# Comparing minibinder variants against a DUF4221 domain-containing protein

The target is a DUF4221 domain-containing protein from Cyclobacteriaceae.

Target sequence: MKQFFYAFIFLLLVACGPGNSTDEKAIDTDLNFTLDTLLIDPVDEFLYLNAGLRVAALDEKNQYLYNFNPNDYTLEKIDLDKGILAEKLPFEKEGPDGVGEMVFGMNLISSNSIAFMGYMNVRLFGLEGDKRSEFTFNDRAFGGDKLEQSENFQFLNNQMVDFHTMIGLIRDGRKKTYALGILKTDTQTLTKIPLPFKALENFRFKLSSPSRIQMSFPTVTISKHQKSYIISNDISNKILLYDNDSLFQIEYQSKLTADKKTGKYNQEFENEEAFKQTSLDMRREINFMAPLWDEEKQLFYRFSHKIIKIGKDVENYQDMESAVYLTVFDPDFNVLAESLVEGINTPPGYHFVKDGKIWMYINTQDEMGFVRLTVDVE

Starting binder sequence: GEKDLTPTLRPNKDDPDEDVYLAEFPEPLKEAKTFNIVGAGLVVEIPKGTKRVRLRVKGNIIILDFFS

Co-folded model of the target and the binder:
């Protein structure tokens, strides 16, 4: 069965601007972008596209992408070098080798080992569907640092970074404070590192009715990079590095965007339309995504975006357009360049670096694909 | 202060992308009380008469429903 693979190069006209800034000549470098598209050959299967790769993982060399399909409990193993579904790996939902009812994330620990992140548990498996171990932490019984009664791991941030280490975000719901949690699962030892994330509390919104409370909250991203943890959020351009038991804050000035959200919003609502309008107003401010590492070029990339056009229906996401910006850093997070990304008008989906390009997931005509961005620094 | 409420995971077969958690009181609450929803990082007041709480999670949105 042969599938047609093609790449599109998007050439978009640069927006006309009056701009005549002459104050940035010293260190700025122009960026040139080239876009192409790779479609994945599903080999007569239907790939799970609905979650936008929310539960997916790359292997160490970024050759294989594993996508969890919750409808049939398989991992769809995608060969990114060949652009094809290589196989579907079956797993059990229940029983002694069950992955569990819900999977919030997954991480490849090695070439043949995977962690499924559950609500308050982690289950380690071989890729043949064999459960190897399980760690639960809902009893809050740890050595080292303690979880206070009002502190909880935010389960959407929990991830296994090696065979014996889970990292996550701890929020104290009473004190409105945040910490990095590092949990050694073999010794059941917790380390908490306070994070200066108090400002995130200004962007939590609550809609209440007699029978319902709805909350929305900022995105925090924690990732392992070499021996460090990189921590970022979507409300400011700040980057935190946890390295050698020390927390460092990277600060830089954005040239094309604000450095952070500055809006002051009502945060408690009983009116749904007011809640939706405030959420939209916040998204019109700049939103920062997590940094990506390019091993081949020895660079970090960071997208940011904001809504610039809204259709008549504020609930219709398809009527919205965004400006998308890219910042390029050296390995020490010194800014090398910042540019509007021509040819992209929606926030990037799931994205990663492979073969010196940034790959961004797309669902095109119900097929899995990737728009690939080549960034040339001049 | 606050009492803990630990939801039990249940899949939402009508929307597999929405995580659903349930907690149930032995009896309907005789008065409104404040609870820490374990695992959600939420401290909320649960209304009088509530017997069951449903926690729904979809992306960065959390929804609590209160049932008698």
């Amino acid at each position: 069965m042969k599938q047609f693979f093609y790449a599109f190069i998007f050439l978009l006209l640069v927006a006309c601007g009056p701009g005549n800034s002459t104050d940035e000549k010293a260190i700025d470098t122009d960026l040139n972008f080239t876009l192409d598209t790779l479609l994945i050959d599903p080999v007569d299967e239907f790939l799970y596209l609905n979650a936008g790769l929310r539960v997916a993982a790359l292997d160490e060399k970024n050759q294989y992408l594993y996508n969890f399909n919750p409808n049939d409990y398989t991992l769809e193993k995608i060969d990114l070098d060949k652009g094809i579904l290589a196989e579907k790996l079956p797993f059990e939902k229940e029983g002694p080798d069950g992955v569990g009812e819900m999977v919030f994330g997954m991480n490849l620990i090695s070439s043949n080992s995977i962690a499924f992140m559950g609500y308050m548990n982690v289950r380690l498996f071989g890729l043949e569907g064999d459960k190897r171990s399980e760690f639960t932490f809902n009893d809050r019984a740890f050595g080292g640092d303690k979880l206070e009664q009002s502190e909880n791991f935010q389960f959407l941030n929990n991830q296994m970074v090696d065979f014996h280490t889970m990292i996550g975000l701890i929020r104290d719901g009473r004190k409105k404070t945040y910490a990095l949690g590092i949990l050694k699962t073999d010794t059941q030892t917790l380390t908490k590192i306070p994070l200066p994330f108090k400002a995130l509390e200004n962007f939590r919104f609550k809609l209440s009715s007699p029978s319902r409370i709805q909350m929305s909250f900022p995105t925090v991203t924690i990732s392992k990079h070499q021996k460090s943890y990189i921590i970022s959020n979507d409300i400011s351009n700040k980057i935190l590095l946890y390295d050698n038991d020390s927390l460092f804050q990277i600060e830089y000035q954005s040239k094309l965007t604000a450095d952070k959200k500055t809006g002051k919003y009502n945060q408690e609502f009983e009116n749904e339309e007011a809640f939706k309008q405030t959420s939209l107003d916040m998204r019109r401010e700049i939103n920062f995504m997590a940094p990506l590492w390019d091993e081949e070029k020895q660079l970090f990339y960071r997208f940011s975006h904001k809504i610039i056009k809204i259709g008549k229906d504020v609930e219709n996401y398809q009527d919205m357009e965004s400006a998308v910006y890219l910042t390029v850093f050296d390995p020490d997070f010194n800014v090398l360049a910042e540019s509007l990304v021509e040819g992209i008008n929606t926030p990037p989906g799931y994205h990663f670096v492979k073969d010196g390009k940034i790959w961004m997931y797309i669902n095109t005509q119900d097929e899995m694909g990737f728009v690939r961005l080549t960034v040339d620094v001049e | 202060g606050e009492k803990d409420l630990t939801p039990t995971l249940r899949p939402n077969k009508d929307d597999p992308d929405e995580d659903v958690y349930l907690a149930e009181f032995p009896e309907p609450l005789k008065e409104a009380k404040t609870f820490n929803i374990v695992g959600a990082g939420l401290v909320v007041e649960i209304p009088k008469g509530t017997k069951r709480v449903r926690l729904r999670v979809k992306g960065n949105i959390i929804i609590l429903d209160f049932f008698s």

All structures and outcomes here are computed, and none has been checked by experiment.

## 1. p.Glu2Gln

Binder loop residue Glu2 forms a salt bridge with target Arg174 and a backbone hydrogen bond to target Gln149. According to the prediction, p.Glu2Gln leaves the binder about as good at holding the target, so it is not kept. Gln2 retains only the backbone bond, suggesting that the salt bridge contributes little.

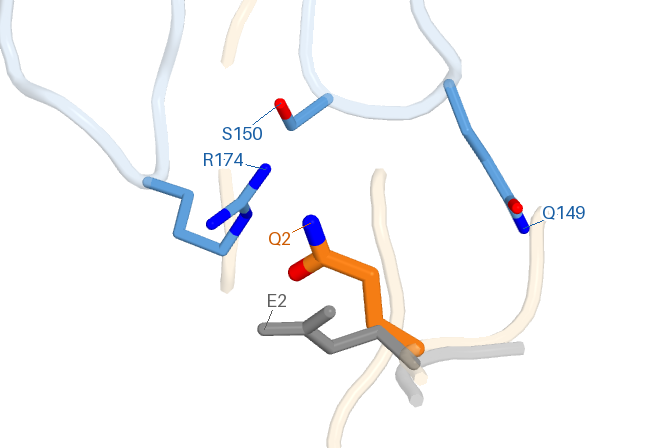
Binder p.Glu2Gln beside target Gln149 and Arg174, with the old side chain gray, the new one orange and target residues blue. Dashes in these pictures mark polar contacts in a single prediction; the text counts only contacts that most of the models share.

## 2. p.Gly41Ser

Gly41, in binder strand 4, hydrogen-bonds through its backbone to target Arg171. Predicted affinity with p.Gly41Ser is essentially unaltered, and glycine stays. Ser41 keeps that bond, rests against Arg171 and bonds to target Gln154, but binder Asn36 loses its bond to target Asn152. The gains and loss may cancel.

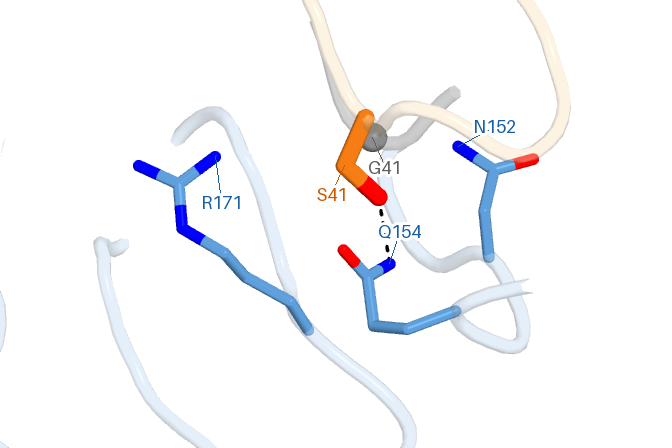
Binder p.Gly41Ser with target Asn152, Gln154 and Arg171.

## 3. p.Glu2Arg + p.Leu64Pro

Binder Glu2 contacts target Gln149 and Arg174, while Leu64, in binder strand 6, pairs backbone to backbone with target Ile213. With both replacements, the binder is expected to fall far short of the starting design. No reliable bound structure emerges. Proline lacks an amide hydrogen and may break the strand pairing, while Arg2 could repel Arg174.

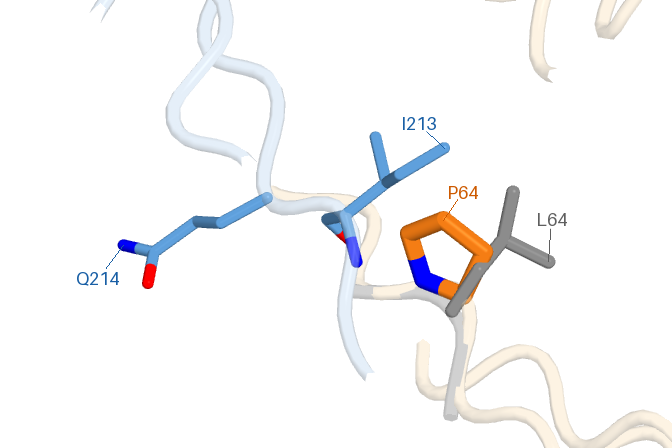
Binder p.Leu64Pro, overlaid on the earlier design's pose, near target Ile213 and Gln214.

## 4. p.Pro11Ile + p.Leu64Ser

Binder loop residue Pro11 lies against target Glu101, and binder Leu64 pairs with target Ile213. After these replacements, the binder is predicted to bind more loosely, and its placement is uncertain. Serine can still make backbone bonds, so the cost may come from losing leucine's hydrophobic bulk or proline's rigidity.

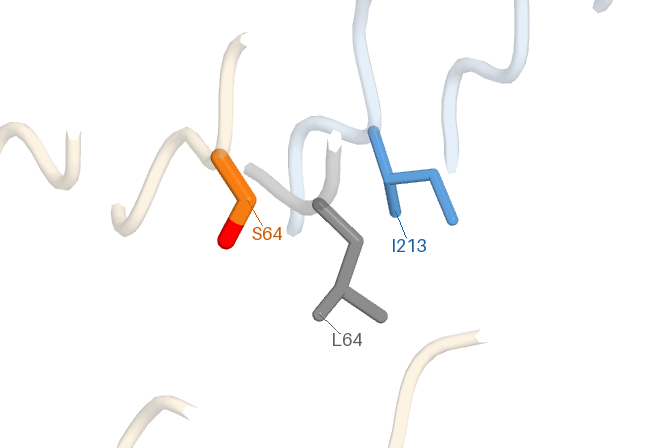
Binder p.Leu64Ser beside target Ile213.

## 5. p.Asn36Arg

Asn36, in binder strand 3, hydrogen-bonds to target Asn152 and the backbone of target Gln149. In this binder, p.Asn36Arg has little effect on computed binding and is not kept. Arg36 sits near the likewise positive target Arg140, while binder Glu2 and Gly41 lose their polar contacts. These changes look unfavorable and do not explain the neutral result.

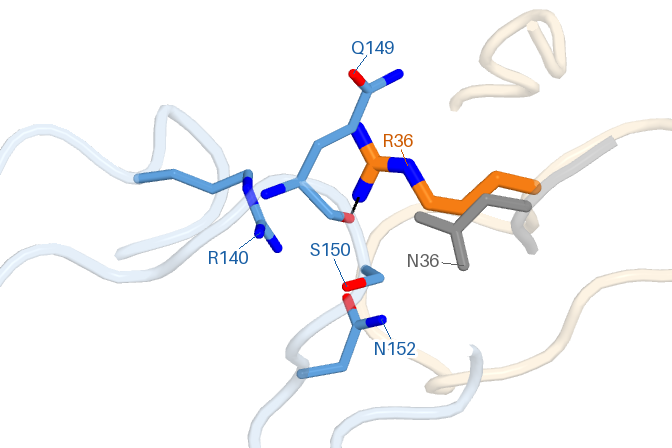
Binder p.Asn36Arg with target Arg140, Gln149 and Asn152.

## 6. p.Asp65Ala

Asp65, in binder strand 6, forms a salt bridge with target Arg212. The prediction is that p.Asp65Ala makes the binder worse at holding the target. The modelled complex is too uncertain to give contacts. The negative charge probably matters because binder Arg54 and Arg56 also lie near target Arg212, crowding positive charges together.

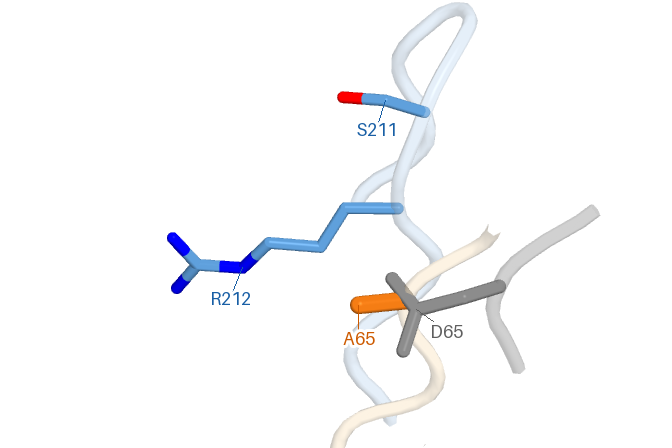
Binder p.Asp65Ala near target Ser211 and Arg212.

## 7. p.Lys13Phe + p.Asp19Tyr

Binder loop residue Lys13 has no consistent target contact, while Asp19, in binder strand 2, touches target Met102 and Phe104. Predicted affinity for the pair is about unchanged, so the starting design remains the best design so far. Phe13 finds no lasting partner and Tyr19 meets the same residues as aspartate, which may be why the rings add little.

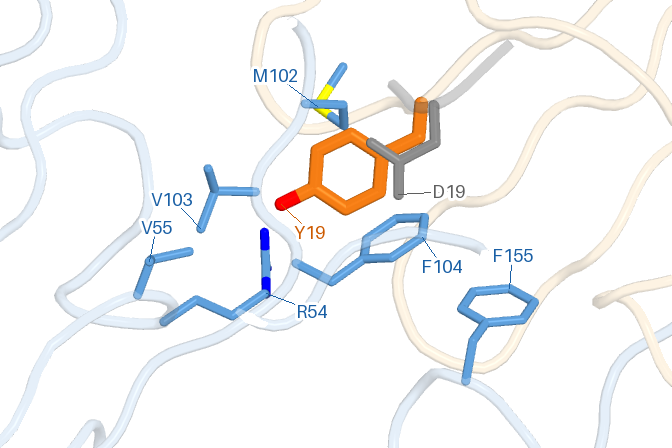
Binder p.Asp19Tyr with target Arg54, Met102, Phe104 and Phe155.

## 8. p.Arg56Glu + p.Leu64Gln

Arg56, in binder strand 5, is near target Arg212, and binder Leu64 pairs with target Ile213. With these replacements, the binder is expected to underperform the best design so far by a wide margin. It cannot be placed reliably. Glutamate should suit a neighboring arginine, so the loss of Leu64 is again a suspect, although its effect is not isolated.

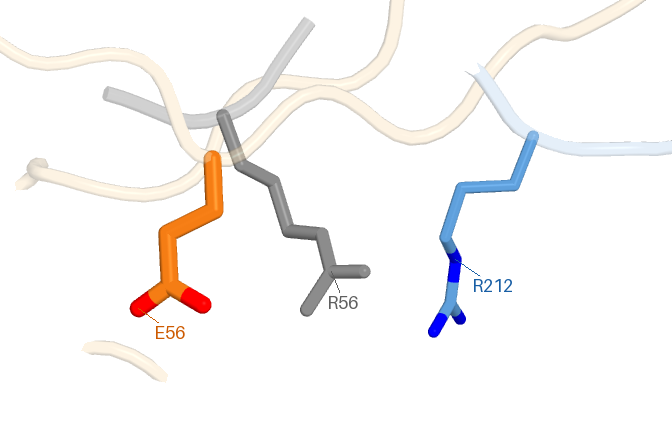
Binder p.Arg56Glu, overlaid on the earlier design's pose, beside target Arg212.

## 9. p.Glu2Ile

Binder Glu2 still pairs its charge with target Arg174 and bonds to target Gln149. After p.Glu2Ile, the binder is predicted to bind more tightly, and this becomes the best design so far. Ile2 keeps the backbone bond and nestles against Arg174. Since glutamine makes little difference here, the benefit probably comes from nonpolar contact with arginine's long side chain, beyond simply removing a charge.

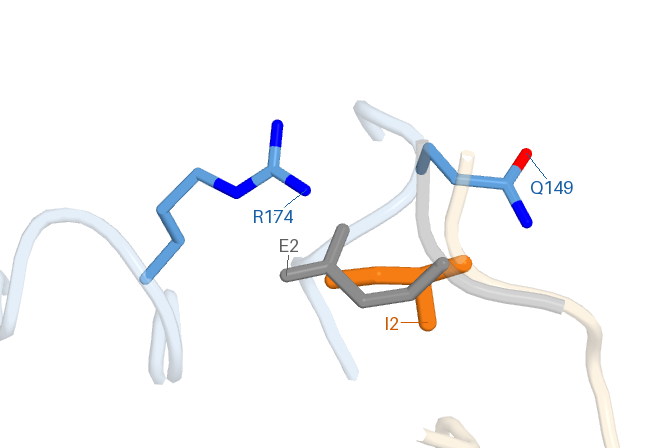
Binder p.Glu2Ile with target Gln149 and Arg174.

## 10. p.Val57Ala + p.Phe66Trp

Val57, in binder strand 5, touches target Phe155 and Leu156. Phe66, in binder strand 6, lies along target Ser211 to Ile213 and shares a backbone bond with Ser211. Together, the replacements impair modelled binding and are dropped. Trp66 keeps those contacts and adds packing and a hydrogen bond with target Pro210, but Ala57 only grazes Phe155. The lost hydrophobic contact may outweigh the additions.

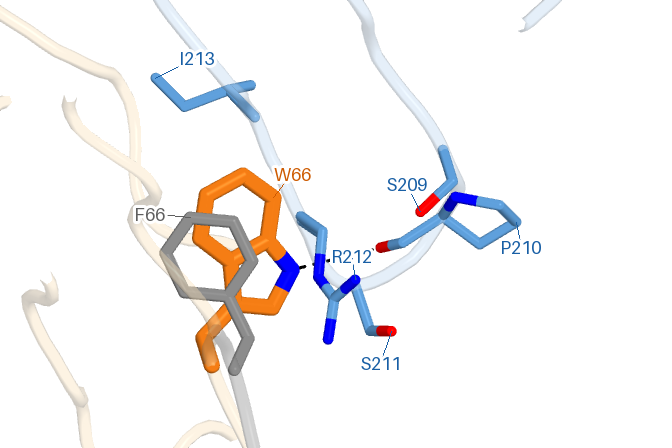
Binder p.Phe66Trp along target Ser209 to Ile213.

## 11. p.Asn60Tyr

Binder loop residue Asn60 rests on target Phe217 and bonds to its backbone through both main chain and side chain. Predicted affinity with p.Asn60Tyr is compromised. Tyr60 keeps the main-chain bond, touches target Phe217 to Thr219 and bonds to target Asn157 and Val220. However, binder Leu9 loses target Met102 and binder Gly41 loses its bond to target Arg171, suggesting that the ring shifts the binder.

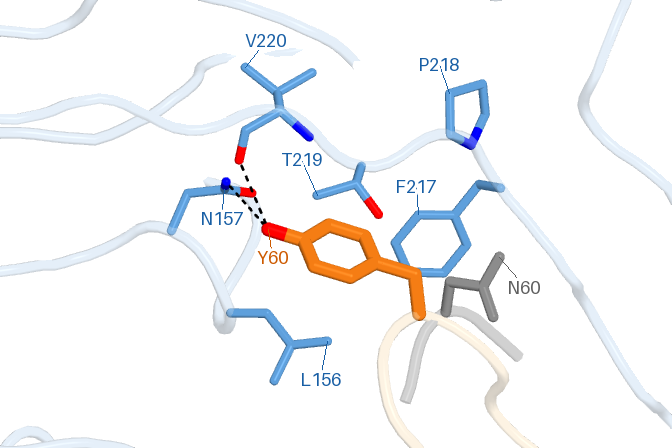
Binder p.Asn60Tyr with target Asn157 and Phe217 to Val220.

## 12. p.Asp19Tyr + p.Tyr21Phe

In binder strand 2, Asp19 touches target Met102 and Phe104 and now forms a salt bridge with target Arg54. Binder Tyr21 touches target Phe104 and Tyr119. With both replacements, the binder is expected to outbind the best design so far by a large margin, and both carry forward.

Each new ring keeps the earlier packing and reaches target Phe155, while Tyr19 also meets target Leu156 and gives up the salt bridge. This hydrophobic patch plausibly prefers a less polar partner. Variant 7 includes Tyr19 without a gain, pointing to Phe21 or the combination.

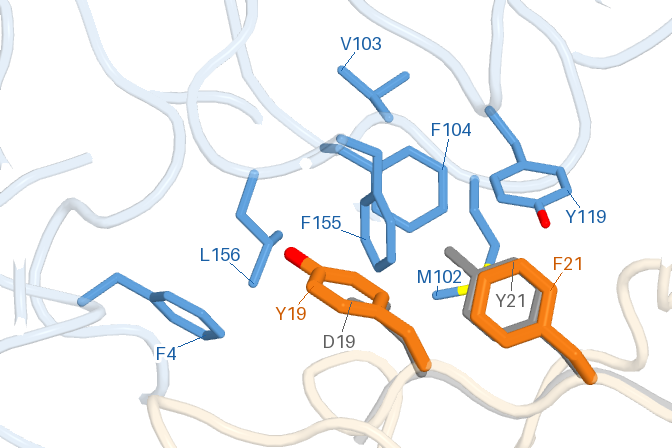
Binder p.Asp19Tyr + p.Tyr21Phe with target Met102, Phe104, Tyr119, Phe155 and Leu156.

## 13. p.Val44Met + p.Phe66Met

Val44, in binder strand 4, just brushes target Ile213, and binder Phe66 covers target Ser211 to Ile213. After these replacements, the binder is predicted to bind much more loosely. Met44 now rests on Ile213, Met66 keeps phenylalanine's partners, and binder Ile2 trades its bond to target Gln149 for packing. The contacts hardly explain so large a drop, though methionine's flexibility may contribute.

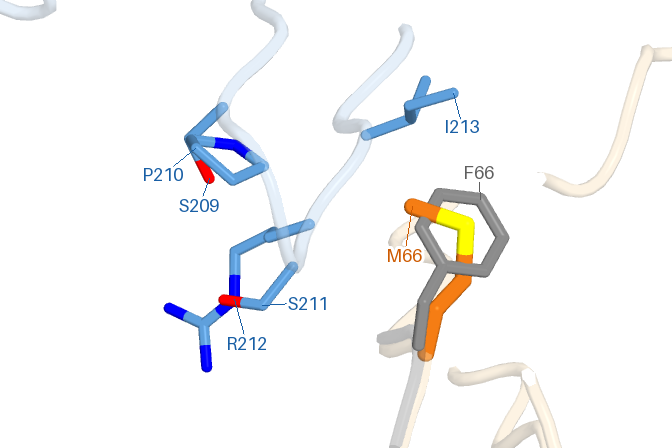
Binder p.Phe66Met along target Ser209 to Ile213.

## 14. p.Asp4Gly + p.Phe21Tyr

Asp4, in binder strand 1, lightly contacts target Arg140 and Gln149, while binder Phe21 sits against target Phe104, Tyr119 and Phe155. Introduced together, the replacements severely impair computed binding. Neither new residue holds a target contact, and binder Tyr19 loses target Phe155 and Leu156. The restored hydroxyl may fit poorly alongside Tyr19, or glycine may loosen strand 1.

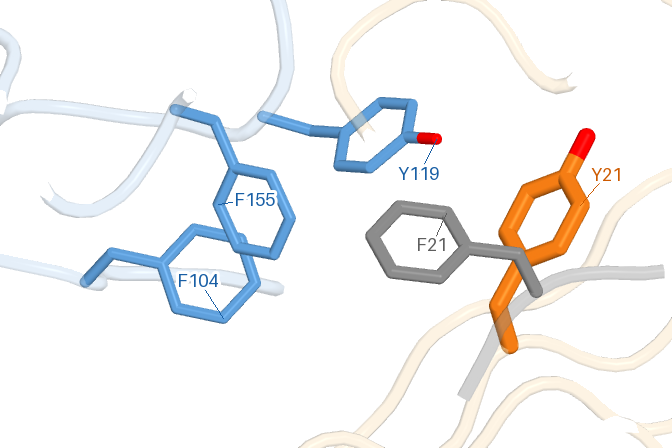
Binder p.Phe21Tyr with target Phe104, Tyr119 and Phe155.

## 15. p.Arg56Asn + p.Asn60Leu

Binder Arg56 is near target Arg212, and binder Asn60 now hydrogen-bonds to target Phe217, Pro218 and Thr219. According to the prediction, the pair makes the binder far worse at holding the target. Asn56 has no stable target partner, while Leu60 keeps the backbone pairing and touches Thr219. As with tyrosine, losing Asn60's side-chain bonds is a plausible cost, although position 56 may contribute.

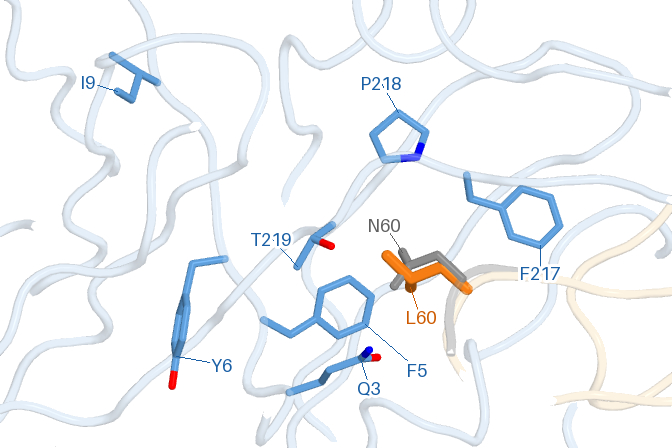
Binder p.Asn60Leu near target Phe217, Pro218 and Thr219.

## 16. p.Leu9Pro + p.Asp17Leu

Binder loop residue Leu9 touches target Met102 and Phe104. Binder Asp17, also in a loop, bonds to target Tyr48, touches target Ala51 and forms a salt bridge with target Arg54. Predicted affinity for the pair is improved, and both are kept.

Pro9 extends the packing to target Tyr119, as does binder Pro7. Leu17 stays against Ala51, and both it and binder Pro16 bond through their backbones to target Arg54. A stiffer, better-seated loop could explain the gain, but neither replacement can be credited alone.

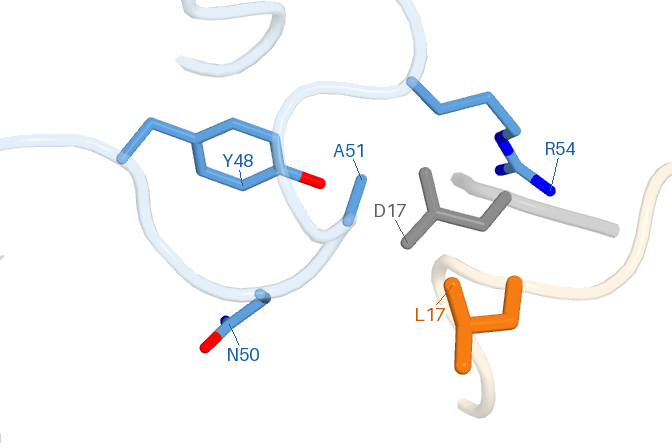
Binder p.Asp17Leu with target Tyr48, Asn50, Ala51 and Arg54.

## What this target wants from a binder

The best design overall is variant 16, which carries p.Glu2Ile + p.Leu9Pro + p.Asp17Leu + p.Asp19Tyr + p.Tyr21Phe and is predicted to bind far better than the start.

Final sequence: GIKDLTPTPRPNKDDPLEYVFLAEFPEPLKEAKTFNIVGAGLVVEIPKGTKRVRLRVKGNIIILDFFS

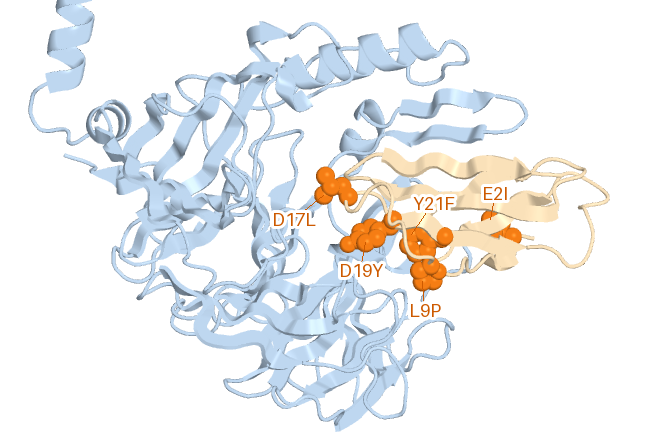
The final complex, with the target pale blue, the binder pale orange and side chains that differ from the start as orange spheres.

The predictions favor a binder whose residues 60 to 66 pair with the backbone of target Ser211 to Phe217, with a small hydrogen-bonding asparagine at 60 and a negative charge at 65 facing target Arg212. They also favor binder Tyr19 and Phe21 together on the target's aromatic patch of Phe104, Tyr119 and Phe155. Nonpolar side chains suit the binder's loops too: Ile2 against target Arg174, and Pro9 combined with Leu17.

Changes to avoid in the binder are alanine at 65 and tyrosine at 60. Judging only from paired replacements, the predictions also argue against proline or polar residues at 64, leucine at 60, shrinking Val57, methionines at 44 and 66, and restoring Tyr21 alongside Gly4. Extra contacts alone do not guarantee better predicted binding.